A binder for the bacterial SUF system NifU family Fe-S cluster assembly protein must match a chemically mixed surface. Acidic and basic side chains lie among hydrophobic ones, spread over helices and loops, and any polar group that is covered must be compensated for the water it loses. The variants below are of a 72-residue minibinder that meets this site with helix 3, helix 4 and the loop between them.

Target sequence: MQDLYREHILDHYENPRHHGVIEHADISHEESNPLCGDRIRIDVKLGSAGDRVYIADAAFTGDGCIISQAATSMLLEDVVGKPVDEIDQIEPQRVLDLVGVPLTAARVKCALLGLKVLKTGIKLWTLRHP

Starting binder sequence: PSEELMRAYRRWKRNRSPEDRRELARLLRAAADRGSKDAREGLDILEEGPELDGLFEKFFERHVWPKLEAAR

Modelled complex:
Amino acid sequence: MQDLYREHILDHYENPRHHGVIEHADISHEESNPLCGDRIRIDVKLGSAGDRVYIADAAFTGDGCIISQAATSMLLEDVVGKPVDEIDQIEPQRVLDLVGVPLTAARVKCALLGLKVLKTGIKLWTLRHP
Amino acid sequence: PSEELMRAYRRWKRNRSPEDRRELARLLRAAADRGSKDAREGLDILEEGPELDGLFEKFFERHVWPKLEAAR
Repeated sequence: MQDLYREHILDHYENPRHHGVIEHADISHEESNPLCGDRIRIDVKLGSAGDRVYIADAAFTGDGCIISQAATSMLLEDVVGKPVDEIDQIEPQRVLDLVGVPLTAARVKCALLGLKVLKTGIKLWTLRHP
Repeated sequence: PSEELMRAYRRWKRNRSPEDRRELARLLRAAADRGSKDAREGLDILEEGPELDGLFEKFFERHVWPKLEAAR
């Protein structure tokens, strides 16, 4: 029984990191999960270091369950400062490990919504900036 | 409706019986259907299963209970 994971989830729900809107973001993307009604928007500001593009800042807003909100907060804290090509390689298990508690199949989709939004937003941006 | 939900929570927390859990869930669903977002979230955590009962208790006591108290 891991009380630290429970407090960590609740902390990220009550005090979400990277919550808000980024004015003039390079990427803005939103998805919803119609089964549970979760909706997450992620704004990303990109930076360049040489020929690599990285996440300079990111923020999210939305309506969602405690799991989707906390997981997105943890994800954005983890990815700010990283190159965009590393984000494409993030496996779902990495996000599930951040959450740290067992979830039903339905809740796994809630936990992974932020990752889907982030990856899709980056993919769309890449298609527009070959 | 506030008193009923508060009593159901106390009963479940004391007894931990499946019957009390079902009644608590029923009352949370009723409150959620009337528009309480916190009741909906509490119900969702409770329905995840007993592994998350600790999270449910923390959530209920921090987000649901105070609003029930204020409505008394």

All structures and outcomes here come from computation, and none has been measured in an experiment. Substitutions always refer to the binder.

## Variant 1: Leu55→Ser

Leu55, in helix 4, rests against target Arg6 and Ile9. With serine in its place, predicted binding gets worse. The model cannot place this binder reliably, but the loss of a sizeable nonpolar side chain is a plausible cause. The starting design is retained.

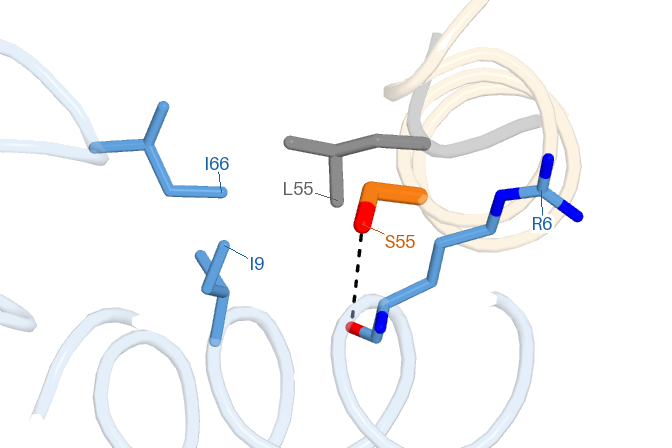
Leu55→Ser with target Arg6, Ile9 and Ile66; close-ups show the old side chain in gray, the new one in orange and target residues in blue. Here and below, any dashes link polar atoms that lie close in one sampled model; some don't hold up in repeat predictions, and the text doesn't count them.

## Variant 2: Asp44→Glu

Asp44, in helix 3, forms a salt bridge with target Arg107. The glutamate form is predicted to perform on a par with the starting design, which is kept. Glu44 only grazes target Cys65 and Arg107, suggesting that the original salt bridge contributes little.

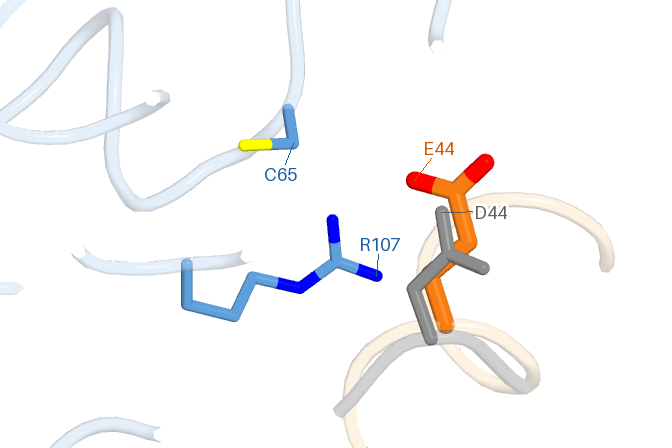
Asp44→Glu with target Cys65 and Arg107.

## Variant 3: Glu41→Asn and Glu48→Asp

In helix 3, Glu41 lies against target Cys65 and Ile66 and hydrogen-bonds to the Ile66 backbone. Glu48 hydrogen-bonds to the side chain and backbone of target Thr104 and pairs with Arg107. Carrying both substitutions, the design is expected to bind more strongly, and it becomes the best design so far.

Asn41 hydrogen-bonds to target Tyr13 and still touches Ile66, while Asp48 preserves the glutamate's interactions with a shorter side chain. Binder Lys37 gains a salt bridge to target Asp63, and binder Phe59 reaches target Ile66. The new hydrogen bond or the less flexible carboxylate may help, but their effects cannot be separated.

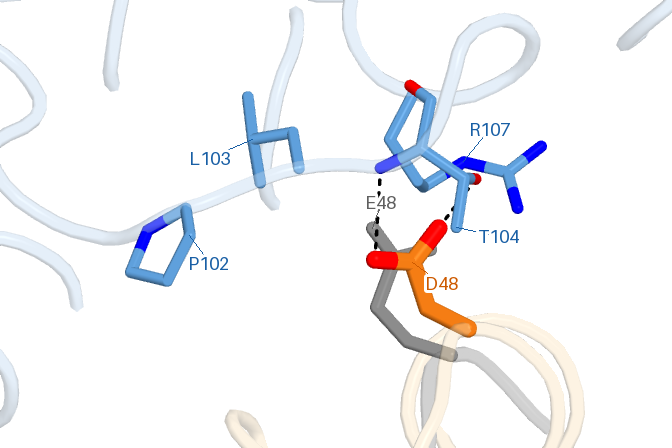
Glu48→Asp with target Pro102, Leu103, Thr104 and Arg107.

## Variant 4: Asp48→His

The carboxylate of Asp48 links target Thr104 and Arg107. When histidine replaces it, computed binding gets far worse. His48 hydrogen-bonds to the backbone of target Pro102 and contacts Leu103, Thr104 and Arg107. Losing the Thr104 hydrogen bonds and the charge pair probably outweighs these contacts, even though binder Asp44 now pairs with target Arg107.

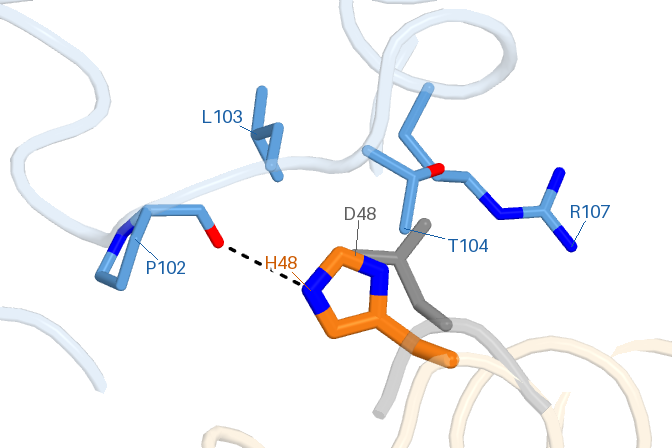
Asp48→His with target Pro102, Leu103, Thr104 and Arg107.

## Variant 5: Asp48→Glu and Lys58→Arg

Asp48 engages target Thr104 and Arg107, while Lys58, in helix 4, forms salt bridges with target Asp3 and Glu7 and lies along Arg6 and Leu10. This form performs far worse in prediction than the best design so far.

Glu48 makes the same kinds of contact as aspartate, whereas Arg58 keeps target Glu7 and Leu10 but loses Asp3 and Arg6. Both charges are conserved, so side-chain geometry appears to matter at one or both positions.

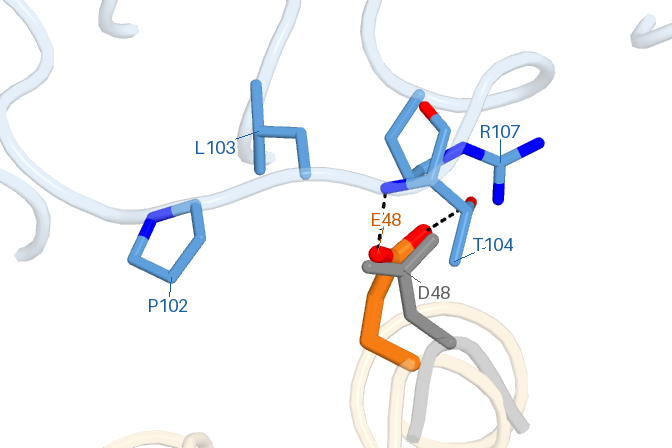
Asp48→Glu with target Pro102, Leu103, Thr104 and Arg107.

## Variant 6: Arg62→Asn

Arg62, in helix 4, bridges target Glu7 and Glu14 and touches Leu10. With asparagine here, the design is predicted to be a much weaker binder. No dependable bound arrangement emerges; a short, neutral amide presumably cannot replace a long cation spanning the two glutamates.

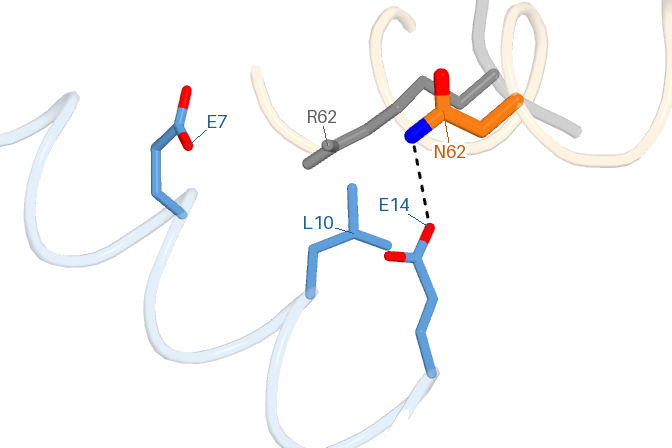
Arg62→Asn with target Glu7, Leu10 and Glu14.

## Variant 7: Lys58→Tyr

Lys58 offers its charge to target Asp3 and Glu7 and also contacts Arg6 and Leu10. On substitution with tyrosine, modelled binding falls sharply. The binder's placement is uncertain, but removing a positive charge beside these acidic residues is the likely cost.

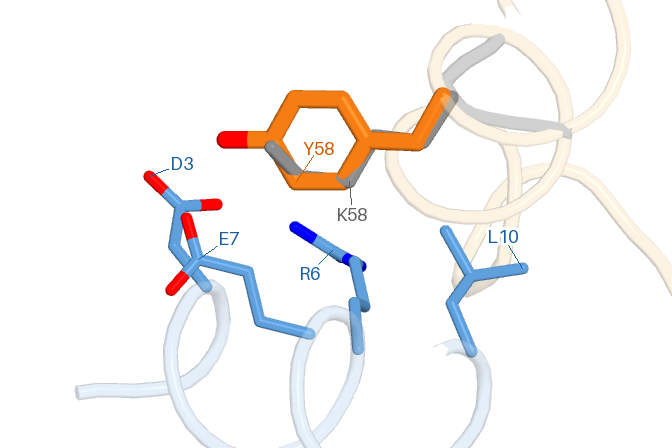
Lys58→Tyr with target Asp3, Arg6, Glu7 and Leu10.

## Variant 8: Asp48→Thr and Phe59→Leu

Asp48 holds target Thr104 and Arg107, and Phe59, in helix 4, sits against target Leu10 and Ile66. The doubly substituted form is computed to perform far worse than the best design so far, and its contacts cannot be assigned with confidence. Threonine removes a charge and leucine reduces nonpolar surface; either could be responsible.

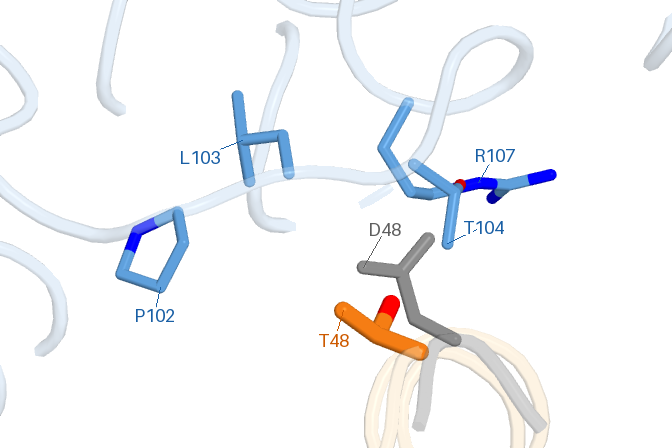
Asp48→Thr with target Pro102, Leu103, Thr104 and Arg107.

## Variant 9: Gly54→Asp

Gly54, in helix 4, has only marginal contact with target Arg6. Carrying aspartate, the design is expected to bind more weakly. Asp54 is similarly peripheral, and the backbone of binder Glu51 gains a hydrogen bond to target Arg6. These contacts do not explain the decline.

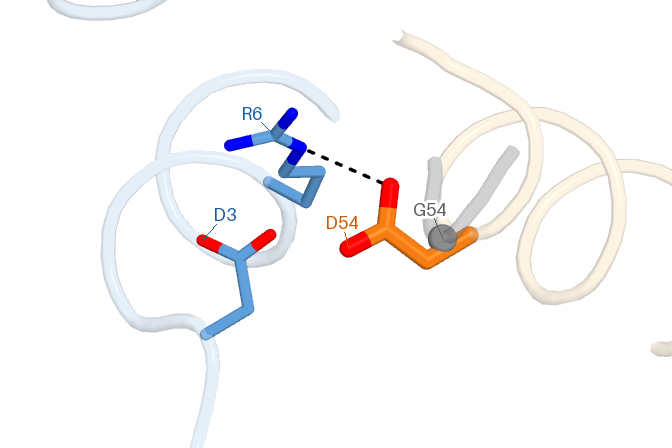
Gly54→Asp with target Asp3 and Arg6.

## Variant 10: Glu51→Leu

Glu51, in the loop between helices 3 and 4, leans on target Pro102. With leucine here, predicted binding gets better, and the substitution joins Asn41 and Asp48 in the best design so far. Leu51 meets the same proline, whose nonpolar ring probably suits a hydrocarbon neighbor better than a carboxylate.

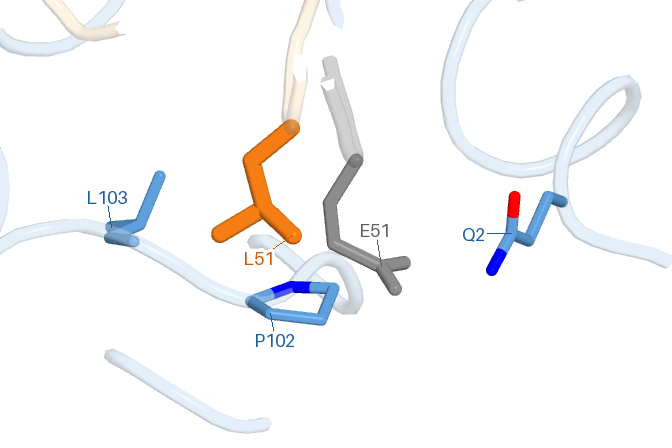
Glu51→Leu with target Gln2, Pro102 and Leu103.

## Variant 11: Leu55→Phe

Leu55 now nestles among target Arg6, Ile9 and Leu10. The phenylalanine form performs far worse in the model than the best design so far. Phe55 keeps those partners and adds target Ile66, but binder Phe59 loses contact with target Tyr13. The larger ring may disturb the fit of its neighbor one helical turn away.

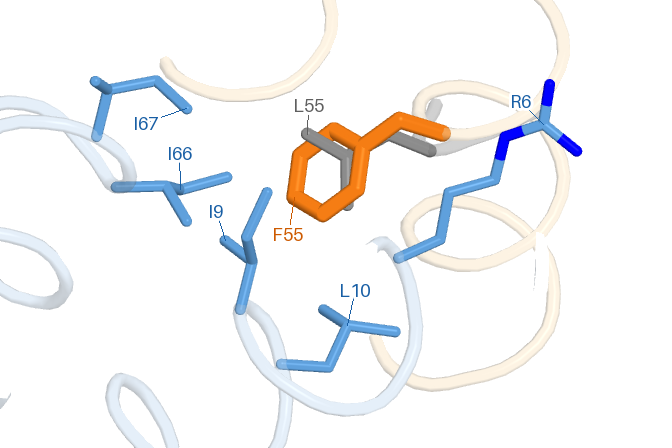
Leu55→Phe with target Arg6, Ile9, Leu10, Ile66 and Ile67.

## Variant 12: Asp44→Pro

At this stage, Asp44 hydrogen-bonds through its backbone to target Arg107. Carrying proline, the design is predicted to be a stronger binder and becomes the best design so far.

Pro44 keeps that bond and adds contact with target Cys65. Binder Asn41 settles against target Tyr13 and trades its packing with Ile66 for a hydrogen bond between their backbones, while binder Arg62 leaves target Leu10. Proline often disrupts helices, but here its compact ring may improve the local fit.

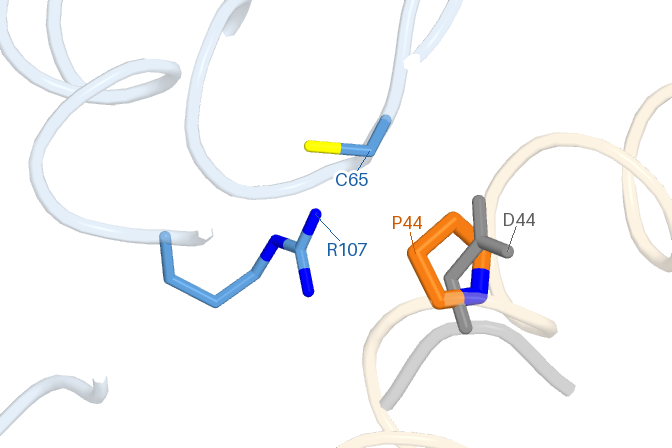
Asp44→Pro with target Cys65 and Arg107.

## Variant 13: Phe59→Arg

Phe59 covers target Leu10, Tyr13 and Ile66. When arginine takes its place, computed binding gets far worse. Arg59 retains target Leu10 and Ile66 but not Tyr13, and binder Arg62 and His63 lose their salt bridge and hydrogen bond, respectively, to target Glu14. A charge on this hydrophobic patch seems to unsettle the adjacent polar contacts.

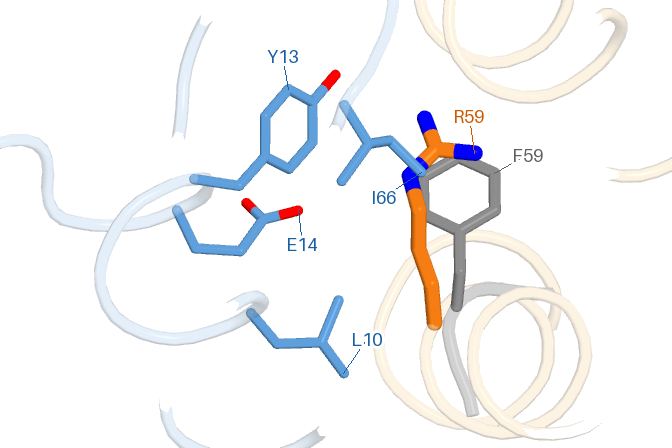
Phe59→Arg with target Leu10, Tyr13, Glu14 and Ile66.

## Variant 14: Pro44→Phe

Pro44 touches target Cys65, and its backbone bonds to target Arg107. The phenylalanine form is predicted to perform far worse than the best design so far. Phe44 keeps the bond but contacts target Cys36 instead of Cys65, and binder Asn41 loses its packing against target Tyr13 and its backbone bond to Ile66. The bulky ring probably shifts this part of helix 3.

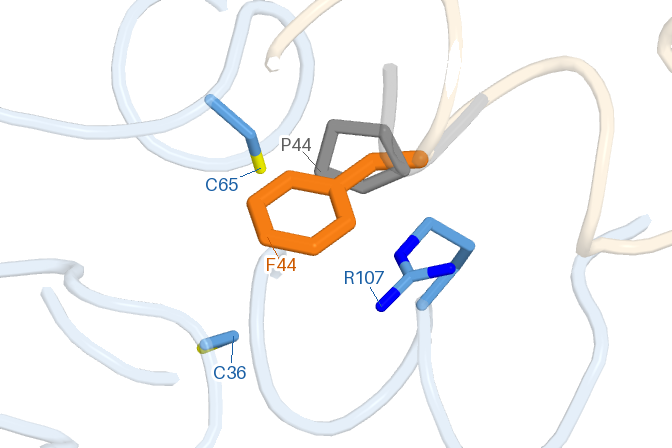
Pro44→Phe with target Cys36, Cys65 and Arg107.

## Variant 15: Asp48→Trp

Asp48 hydrogen-bonds to target Thr104 and pairs with Arg107. With tryptophan, the design is expected to bind much more weakly, and the model settles on no reliable complex. A large, neutral indole cannot form the salt bridge and may not fit the space.

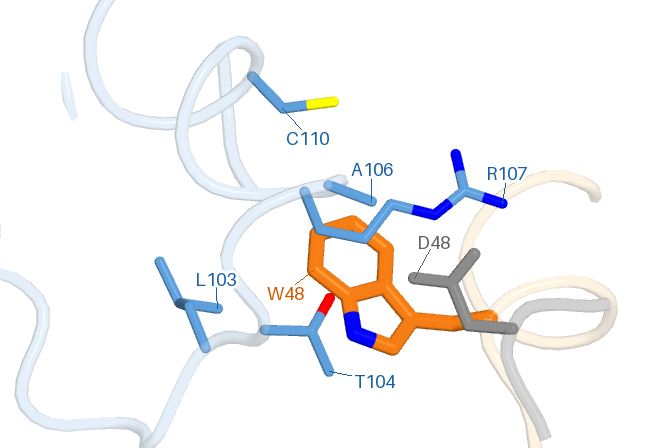
Asp48→Trp with target Leu103, Thr104, Ala106, Arg107 and Cys110.

## Variant 16: Lys58→Tyr and Arg62→Trp

Between them, Lys58 and Arg62 form salt bridges with target Asp3, Glu7 and Glu14. With aromatic residues at both positions, modelled binding gets far worse.

Tyr58 hydrogen-bonds to target Asp3 and lies along Arg6, Glu7 and Leu10, while Trp62 finds no consistent partner. New contacts from binder Asp38, Arg40 and Asn41 apparently fail to offset the lost charge pairs. Lys58→Tyr is already costly alone, so the tryptophan's share is unclear.

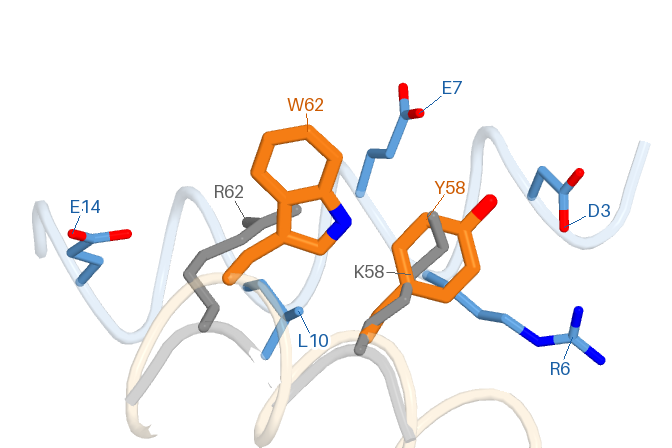
Lys58→Tyr and Arg62→Trp with target Asp3, Arg6, Glu7, Leu10 and Glu14.

## Variant 17: Pro44→Trp and Lys58→Tyr

Pro44 adjoins target Cys65 and Arg107, and Lys58 pairs with target Asp3 and Glu7. This form is computed to perform far worse than the best design so far, with no well-defined binding mode. The tyrosine could account for that alone, although tryptophan may also crowd position 44, as phenylalanine appears to.

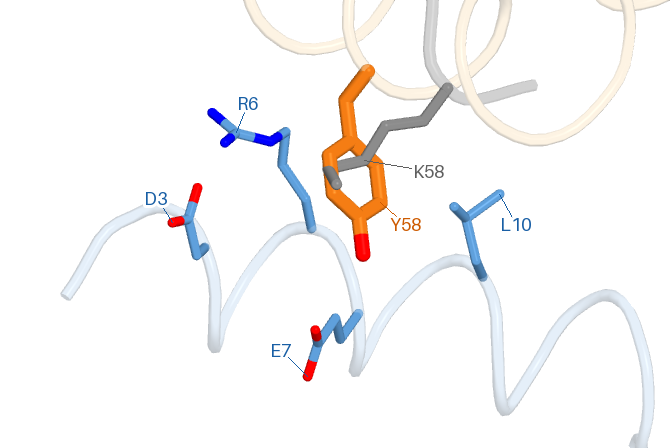
Lys58→Tyr with target Asp3, Arg6, Glu7 and Leu10.

## Variant 18: Gly54→Ala and Leu55→Arg

Gly54 skims target Arg6, while Leu55 fits against target Arg6, Ile9 and Leu10. Carrying both substitutions, the design is predicted to be a far weaker binder. Its position on the target is unresolved. Arg55 would bring a positive charge near hydrophobic residues and target Arg6, a likely penalty, but an effect of Ala54 cannot be excluded.

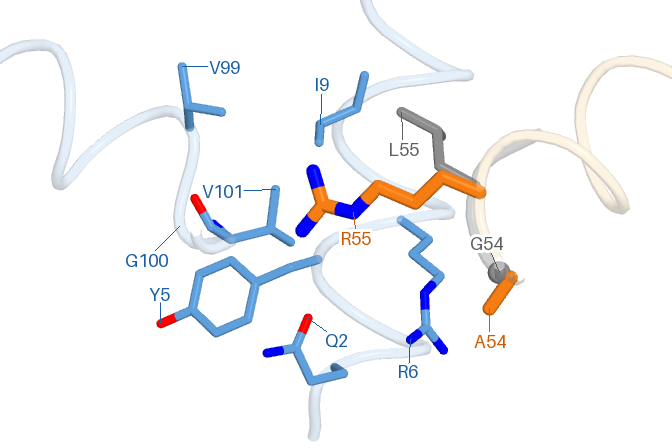
Leu55→Arg and Gly54→Ala, laid onto the earlier design's pose, with target Gln2, Tyr5, Arg6, Ile9, Val99, Gly100 and Val101.

## Variant 19: Leu55→Gln

Leu55 presents a branched hydrocarbon to target Arg6, Ile9 and Leu10. With the similarly sized glutamine, predicted binding gets far worse. Gln55 hydrogen-bonds to the backbone of target Tyr5 and Arg6 but gives up Ile9 and Leu10, and binder Lys58 loses its salt bridge to target Asp3. The added hydrogen bonds seem a poor exchange for hydrophobic burial.

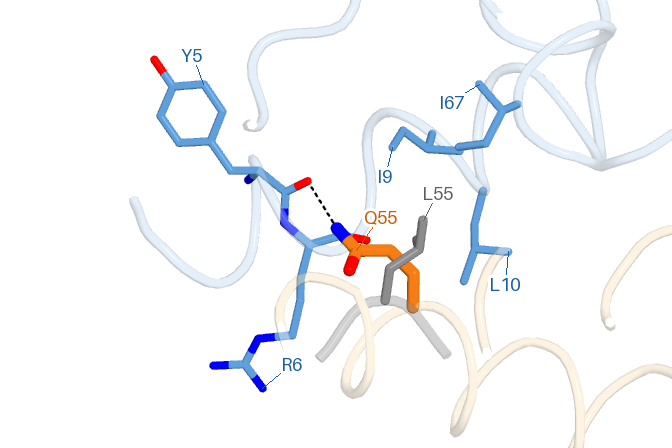
Leu55→Gln with target Tyr5, Arg6, Ile9, Leu10 and Ile67.

## Final design and interface preferences

The best design overall is variant 12, which carries Glu41→Asn, Asp44→Pro, Glu48→Asp and Glu51→Leu. Its predicted binding is far better than that of the starting design, and its interface is modelled with confidence.

Final binder sequence: PSEELMRAYRRWKRNRSPEDRRELARLLRAAADRGSKDARNGLPILEDGPLLDGLFEKFFERHVWPKLEAAR

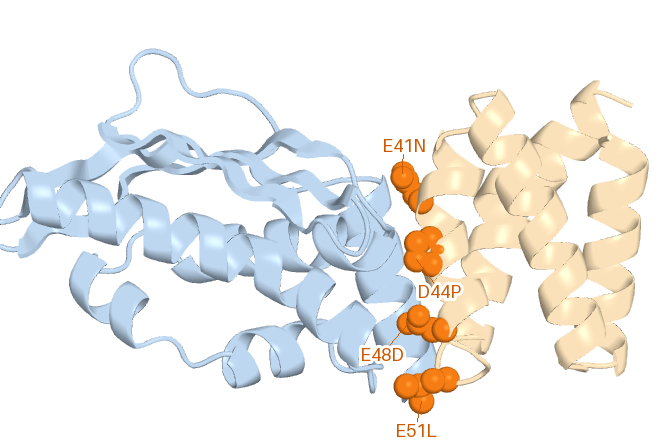
The final complex, with the target in pale blue, the binder in pale orange and side chains that differ from the start as orange spheres.

On helix 4, the predictions favor a hydrophobic center bordered by positive charge. Binder Leu55 fits target Arg6, Ile9 and Leu10, and binder Phe59 covers target Leu10, Tyr13 and Ile66. Beside them, binder Lys58 and Arg62 pair with target Asp3, Glu7 and Glu14, and binder His63, which is never varied, hydrogen-bonds to target Glu14.

On helix 3, they favor compact side chains: proline at 44 against target Cys65, aspartate at 48 for target Thr104 and Arg107, and asparagine at 41 beside target Tyr13, although the benefit of the last two is seen only jointly. In the loop, they favor leucine at 51, which in the final model contacts target Pro102, Leu103 and Thr104. The unvaried binder residues Ile45 and Leu52 add nonpolar contact with target Ile67 and Leu103, respectively.

The predictions disfavor polar or larger residues at binder position 55, arginine at 59, aspartate at 54, aromatic bulk at 44, and loss of charge at 48, 58 or 62.